Nanobody mutations against a streptococcal thioesterase domain-containing protein

The target is a thioesterase domain-containing protein from Streptococcus.

Target sequence, possibly a single domain of the protein: MSDNHLHEIRVFENFDMVSFEKGHVIVTTEVVDKSLNYYGFAHGGYIFTLCDQISGLVSISTGFDAVTLQSSINYLKSGKLGDTLLIDGRCVHDGRTTKVVDVTVTNQLKQEVAKATFTMFVTGKRKDD

Starting nanobody, numbered sequentially along the chain: QVQLVESGGGLVQAGGSLRLSCAASGYTSSIKLMGWFRQAPGKEREGVAAMNIRSGSILYADSVKGRFTISRDKGKNTVYLQMDSLKPEDTATYYCAAMTRIRRDSDYDQWGQGTQVTVSS

Predicted starting complex, target first:
């Protein structure tokens, strides 16, 4: 059976690191054709993956490797081809075993596109912190 | 740093047109986004139109789509907002803003002084 409806989704084909500070990471990216869903809007999985990767970078910014244990995301507004998305991740709980990261995605008009929360499980301390 | 100077505000009758200008000077190569924001009395400031300076991609607020047009002068660091079919609801102070790579936050970090647009019925 041919699955002609599956669509490759790519994430972070481009990005700018705006800020990388302890517990706070900001990245921008532009929505490209390879990040769209079948209907021509930014794919929900693309948006989620942006948030998930930023939550990992926030954990790294605190000196630790971590993996996602749990997450939730609300999609508030569609992203469109050519939009500049600003992904702002903040560590809101910096625990020994877990870290909690809030992520907000906004567009170039500062409208909220998505909001997510990630519970990160600490897997080790980075030796260069 | 970057400085932004707006011009073109004024009083106009409903259905009329105005053209706002925003001239950027200083370290303009640092600018990533330029946009127009507005704030009416008793309301929060809202985004109206924004342009990615490198790619040229444009986004409009739903309330102004089809009536307002953002553009730029490639020979100068000037961004315009052409406002057509103006309504009393468009009455506000209009601000030019820039997001630069100089500041390390997720917000527009350079703002003009604002110019008043008043639309009478």
């Amino acid at each position: 059976m041919s699955d002609n409806h599956l669509h490759e989704i790519r994430v972070f084909e481009n990005f700018d690191m705006v800020s990388f500070e302890k517990g706070h990471v900001i990245v921008t990216t532009e929505v490209v054709d390879k990040s769209l869903n079948y209907y021509g809007f930014a794919h929900g999985g693309y948006i989620f993956t942006l948030c998930d990767q930023i939550s990992g970078l926030v954990s790294i910014s605190t000196g630790f490797d971590a993996v996602t244990l749990q997450s939730s995301i609300n999609y508030l507004k569609s992203g469109k081809l050519g939009d500049t998305l600003l992904i702002d991740g903040r560590c809101v709980h910096d625990g020994r075993t877990t870290k909690v990261v809030d992520v907000t995605v906004t567009n170039q008009l500062k409208q909220e596109v998505a909001k997510a929360t990630f519970t990160m499980f600490v897997t080790g301390k980075r030796k260069d912190d | 740093q970057v400085q932004l100077v707006e011009s073109g505000g004024g009083l106009v009758q409903a259905g009329g047109s105005l053209r706002l200008s925003c001239a950027a000077s200083g370290y303009t190569s640092s600018i990533k986004l330029m946009g127009w924001f507005r704030q009416a009395p008793g309301k929060e400031r809202e985004g109206v139109a924004a342009m990615n300076i490198r790619s040229g991609s444009i986004l409009y607020a739903d309330s102004v789509k089809g009536r307002f047009t953002i553009s730029r002068d490639k020979g100068k660091n000037t961004v315009y907002l052409q406002m057509d079919s103006l309504k009393p609801e468009d009455t506000a102070t209009y601000y030019c803003a820039a997001m630069t790579r100089i500041r390390r936050d997720s917000d527009y970090d350079q703002w003009g002084q604002g110019t008043q647009v008043t639309v009478s019925s």

All structures and outcomes here are predictions drawn from computed models of the complex, and none is measured.

Trial 1. With lysine in place of Asp107 in the binder's CDR3, the design ranks lower than the starting nanobody, which remains the current lead. The aspartate lies just within reach of target Lys110, while the mutant cannot be placed on the target with confidence. Repulsion between the two lysines is a plausible cause, though there are no reliable new contacts to confirm it.

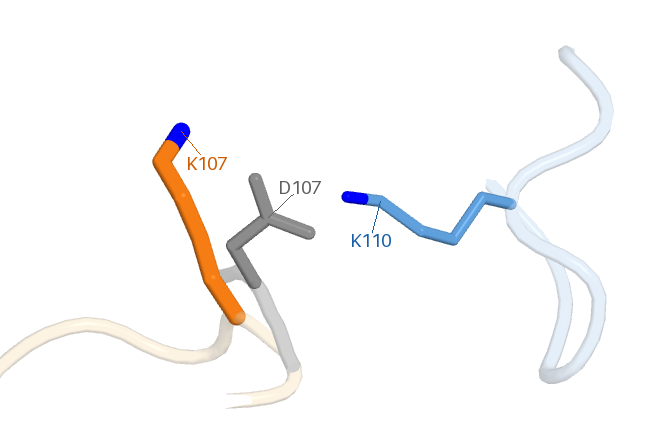
Lysine (orange) in place of binder Asp107 (gray) is shown with target Lys110 (blue), the colours used for new, old and target residues in close-ups. Here and below, any dashes link polar atoms that lie close in one sampled model; only those that persist from model to model count as bonds in the text.

Trial 2. Leucine in place of Lys32 in CDR1 comes with tyrosine in place of Met99 and lysine in place of Arg104 in CDR3. The design ranks far higher and becomes the current lead. Tyr99 keeps the methionine's contact with target Leu86 and also reaches Val18, spanning hydrophobic side chains on the target's strands. Leu32 gives up a salt bridge to target Asp16 and a hydrogen bond to Thr28, and only grazes Asp16 and Val18. Lys104 settles against target Ser19, where the arginine makes loose contact, and binder Asn52 loses its hydrogen bond to target Glu30. Better hydrophobic packing may outweigh the polar losses, but no single mutation can take the credit.

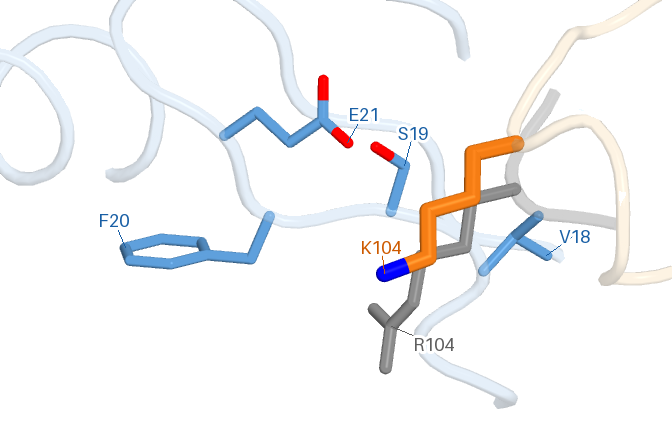
Lysine in place of binder Arg104 is shown with target Val18, Ser19, Phe20 and Glu21.

Trial 3. Putting lysine in place of Leu32, methionine in place of Tyr99 and glycine in place of Lys104 gives a design that ranks far lower than the current lead. Met99 meets target Leu86 but not Val18, and Lys32 fails to recover its earlier salt bridge. Gly104, lacking a side chain, only skims the target around Ser19 and Glu21. Lost packing at binder positions 99 and 104 is a reasonable explanation, although their shares cannot be separated.

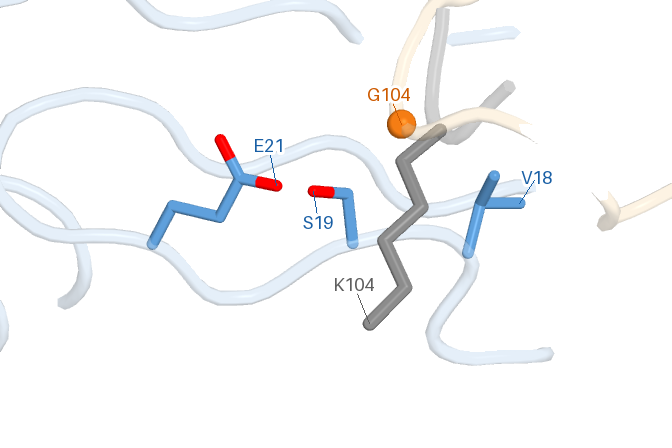
Glycine in place of binder Lys104 is shown with target Val18, Ser19 and Glu21.

Trial 4. Leucine in place of Ser106 in CDR3 leaves the ranking about the same and is not kept. The serine hydrogen-bonds to target Asp88, whereas the leucine lies across target Leu86, Asp88, Thr104 and Thr106. Binder Leu33 also gains contact with target Leu86. The broader packing seems to roughly repay the lost hydrogen bond.

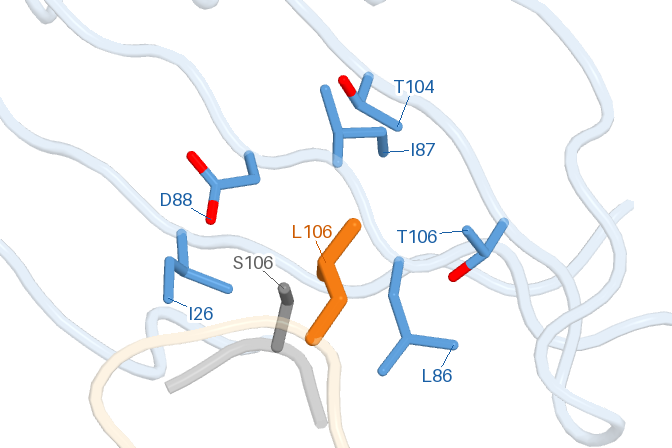
Leucine in place of binder Ser106 is shown with target Ile26, Leu86, Asp88, Thr104 and Thr106.

Trial 5. The binder takes lysine in place of Leu32, asparagine in place of Ile58 in CDR2 and valine in place of Asp105 in CDR3. It ranks about level with the current lead, which stays. Lys32 and Asn58 find no lasting partner, but the residues they replace make only faint contact. Val105 brushes target Val18 and Ile26, as the aspartate does. Elsewhere, target Glu30 exchanges hydrogen bonds from binder Ser55 and Ser57 for a bond from Asn52, and binder Arg54 loses its salt bridge to target Asp16. Binder Tyr99 and Asp107 gain contact with target Thr28 and Lys110, respectively. The mutated positions appear peripheral, which suggests that Leu32 is not essential to the gain in trial 2.

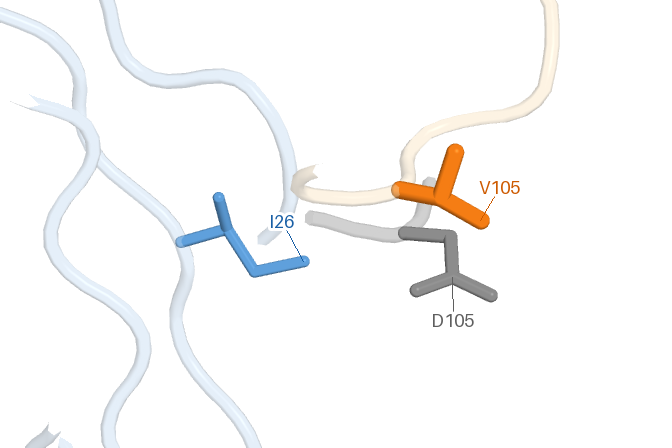
Valine in place of binder Asp105 is shown with target Ile26.

Trial 6. With glutamate in place of Leu33 in CDR1, leucine in place of Tyr99 and tryptophan in place of Asp107, the ranking is essentially unchanged and the current lead stands. Glu33 hydrogen-bonds to target Thr84, replacing the leucine's packing against Thr84 and Gln108, and Leu99 has no stable contact. The large Trp107 side chain covers target Thr84, Leu86, Asn107, Gln108 and Lys110, with hydrogen bonds to Thr106 and the Asn107 backbone. Binder Ile58 and Asp62 gain polar contacts with target Lys80 and Lys77, while binder Asn52, Arg54 and Ser55 lose theirs. The tryptophan may be compensating for what is lost at position 99.

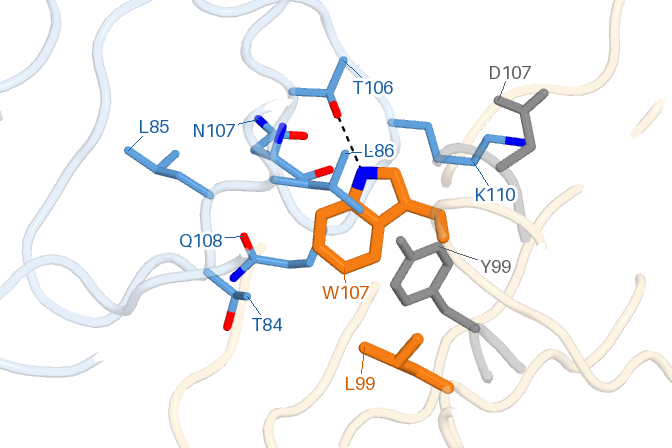
Tryptophan in place of binder Asp107 and leucine in place of Tyr99 are shown with target Thr84, Leu86, Thr106, Asn107, Gln108 and Lys110.

Trial 7. Valine in place of Asp107 ranks about the same as the current lead and is not carried forward. The valine rests against target Leu86, replacing a faint contact with Lys110. Binder Asn52 switches its hydrogen bond from target Thr84 to Glu30, binder Arg101 meets target Asp16 as Arg54 loses its salt bridge there, and binder Leu33 leaves target Gln108. Taken with trials 1 and 6, this suggests that position 107 can do without a negative charge but tolerates a positive one poorly.

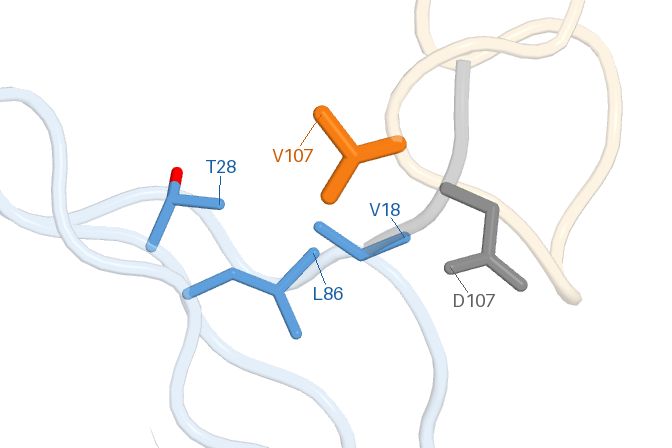
Valine in place of binder Asp107 is shown with target Val18, Thr28 and Leu86, with the old binder overlaid on the new pose.

Trial 8. Histidine in place of Ile58, tyrosine in place of Leu59 and tyrosine in place of Ser106 together rank far lower, and all are dropped. In the current lead, Leu59 in CDR2 nestles against the target loop of Asn107, Gln108 and Leu109, Ile58 grazes that loop, and Ser106 bonds to target Asp88. The mutant has no dependable modelled placement. Its aromatic rings may be too bulky for these sites, but no contacts are available to identify the cause.

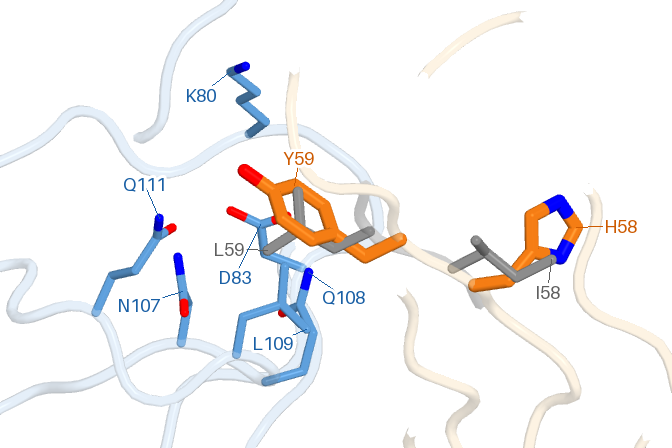
Tyrosine in place of binder Leu59 and histidine in place of Ile58 are shown with target Lys80, Asp83, Asn107, Gln108, Leu109 and Gln111.

Trial 9. The design with isoleucine in place of Lys104 ranks lower and is set aside. The lysine lies against target Ser19, while the isoleucine makes only glancing contact with Ser19, Glu21, His24 and Ile26. This single mutation shows that position 104 matters in the predictions. A long, flexible, positive side chain probably suits the polar surface near target Glu21 better than a branched hydrophobic one.

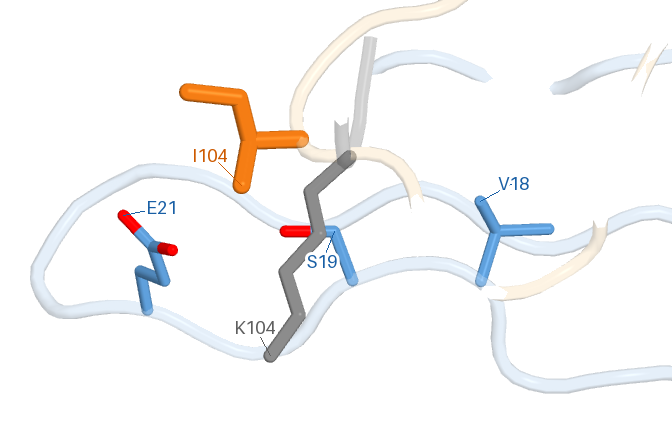
Isoleucine in place of binder Lys104 is shown with target Val18, Ser19 and Glu21.

Trial 10. Lysine in place of Tyr99 is combined with arginine in place of Lys104 and alanine in place of Ser106. The result ranks lower, so the current lead holds. Lys99 loses target Leu86 and scarcely reaches Val18, and Ala106 lacks the hydroxyl that bonds to target Asp88. Arg104 keeps contact with target Ser19 and adds a salt bridge to Glu21. That bridge apparently cannot offset the other changes, which include bringing a charge to a hydrophobic patch.

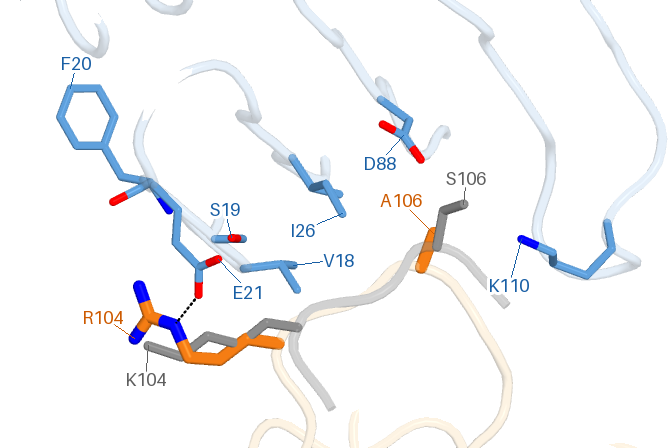
Arginine in place of binder Lys104 and alanine in place of Ser106 are shown with target Val18, Ser19, Glu21, Ile26, Asp88 and Lys110.

Trial 11. With lysine in place of Arg54 in CDR2 and threonine in place of Tyr99, the design ranks far lower and is discarded. In the current lead, Arg54 forms a salt bridge with target Asp16, and Tyr99 spans target Val18 and Leu86. The mutant's position on the target is too uncertain to assign contacts. Threonine is probably too short to cover the patch, and lysine may not reproduce arginine's bonding geometry, so either could contribute.

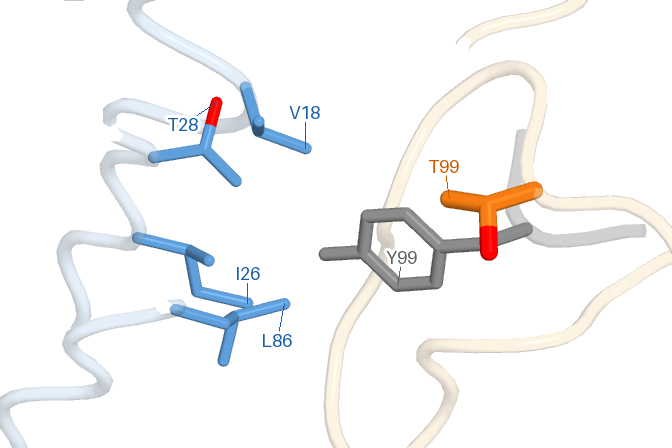
Threonine in place of binder Tyr99 is shown with target Val18, Ile26, Thr28 and Leu86.

Trial 12. A design carrying phenylalanine in place of Leu33, glutamine in place of Ser57 in CDR2 and histidine in place of Lys104 ranks lower and is not kept. Phe33 touches the same target residues as the leucine, Thr84 and Gln108. Gln57 stays against target Gly82 but loses the hydrogen bond to Glu30, while His104 keeps target Ser19 and gains a hydrogen bond to Glu21. The Glu30 loss may matter, but these mixed changes do not clearly explain the drop.

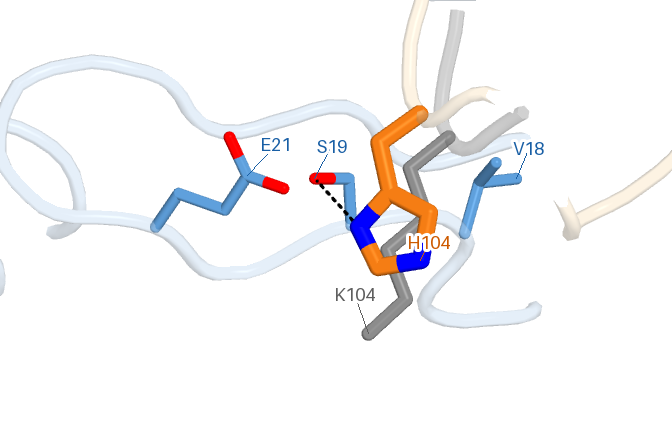
Histidine in place of binder Lys104 is shown with target Val18, Ser19 and Glu21.

Trial 13. CDR2 receives aspartate in place of Asn52, aspartate in place of Ser57 and proline in place of Leu59. This design ranks far lower, leaving the current lead unchanged. The hydrogen bonds from Asn52 to target Thr84 and from Ser57 to target Glu30 disappear, and both new carboxylates sit near the negative Glu30. Pro59 loses the target loop from Asn107 to Leu109 and merely grazes Gly82, while binder Ser106 loses its packing against target Asp88. Charge repulsion and lost loop contact probably both contribute.

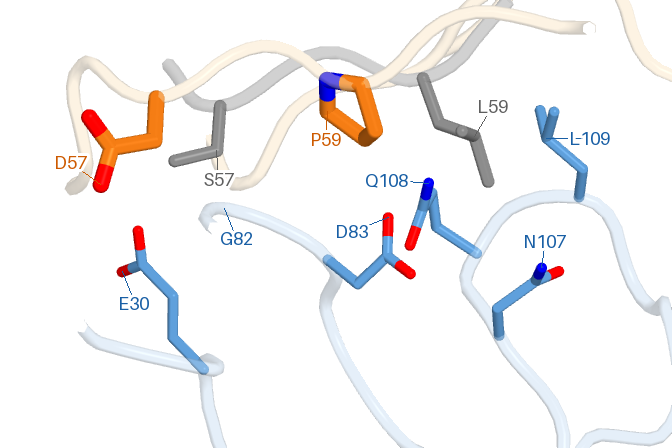
Proline in place of binder Leu59 and aspartate in place of Ser57 are shown with target Glu30, Gly82, Asp83, Asn107, Gln108 and Leu109.

Trial 14. Alanine in place of Arg103 in CDR3 ranks higher, and this design becomes the current lead. The arginine has no consistent partner, and the alanine only brushes target Val18 and Ser19. Binder Ser106 gains contact with target Leu86, while Lys104 loses its packing against target Ser19. These small shifts explain little, though removing a long, unpaired charged side chain may let the loop settle more favorably.

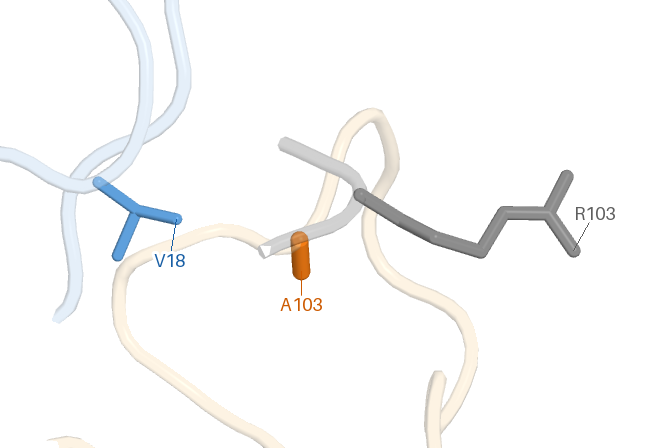
Alanine in place of binder Arg103 is shown with target Val18.

Trial 15. Pairing aspartate in place of Ser57 with tryptophan in place of Tyr99 yields a design that ranks far lower, and neither mutation is retained. Trp99 still covers target Val18 and Leu86 and adds Thr28. Asp57 remains against target Gly82 but sets a negative charge beside Glu30, where the serine offers a hydrogen bond. Binder Ser55 also loses its bond to Glu30 as Asn52 gains one, and binder Tyr108 loses packing against target Gln108. Repulsion is the likelier cause, consistent with trial 13, but a cost from the larger ring cannot be excluded.

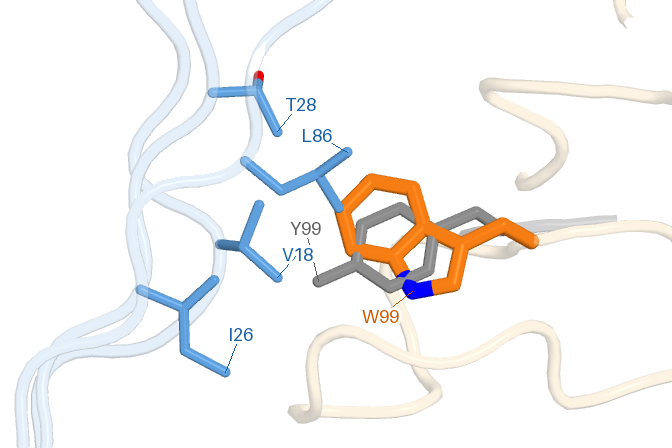
Tryptophan in place of binder Tyr99 is shown with target Val18, Ile26, Thr28 and Leu86.

Trial 16. With asparagine in place of Ser57 and leucine in place of Ser106, the design ranks higher and takes over as the current lead. Asn57 preserves the hydrogen bond to target Glu30 and the contact with Gly82. Leu106 again trades a hydrogen bond for packing across target Leu86, Asp88, Thr104 and Thr106. Binder Leu33 gains contact with target Leu86, as does binder Asn52 with target Glu30. Because Leu106 alone is neutral in trial 4, the gain may come from Asn57, from the pair, or from their combination with Ala103.

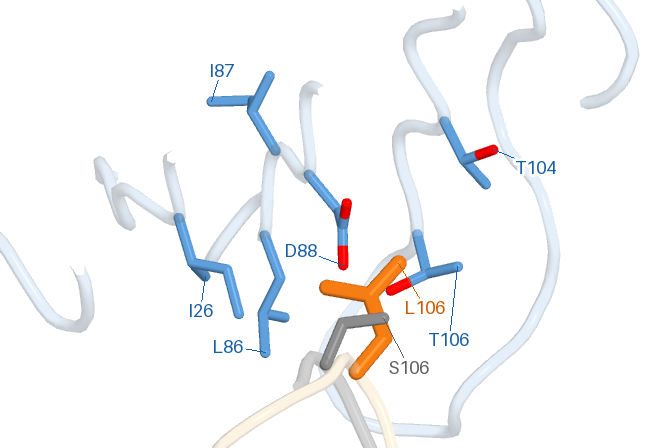
Leucine in place of binder Ser106 is shown with target Ile26, Leu86, Asp88, Thr104 and Thr106.

The trial 16 design is the best overall, ranking far higher than the start, with a confidently predicted interface. It carries the mutations to Leu32, Asn57, Tyr99, Ala103, Lys104 and Leu106.

Final sequence: QVQLVESGGGLVQAGGSLRLSCAASGYTSSILLMGWFRQAPGKEREGVAAMNIRSGNILYADSVKGRFTISRDKGKNTVYLQMDSLKPEDTATYYCAAYTRIAKDLDYDQWGQGTQVTVSS

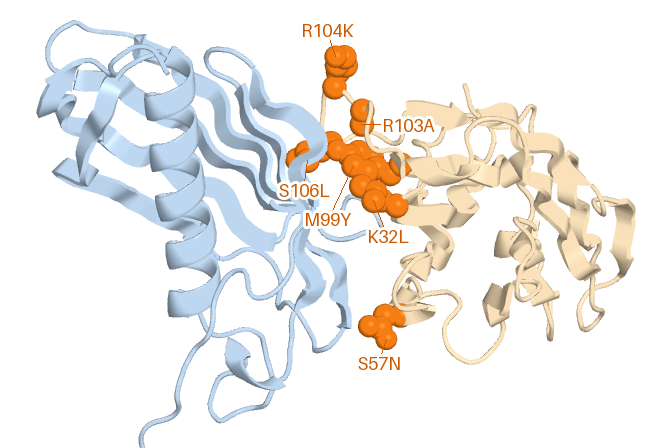
The whole final complex is shown with the target in pale blue, the binder in pale orange and side chains that differ from the start as orange spheres.

The predictions favor a binder that covers target Val18, Leu86 and the neighboring strand surface, here with tyrosine at 99 and leucines at 33 and 106. Binder Leu59 and Tyr108 hold the target loop around Gln108. Near target Glu30 and Thr84, the favored side chains are small, neutral hydrogen-bond donors, as in binder Asn52, Ser55 and Asn57. Complementary charges complete the modelled interface: binder Arg54 and Arg101 pair with target Asp16, binder Lys104 with target Glu21, and the more replaceable binder Asp107 with target Lys110. At binder position 103, alanine is preferred to arginine.

Single mutations argue against lysine at 107 and isoleucine at 104. On the less direct evidence of combined mutations, the predictions also disfavor acidic side chains near target Glu30, proline at 59, added aromatic bulk across 58, 59 and 106, and giving up the packing at 99 without new contact to replace it.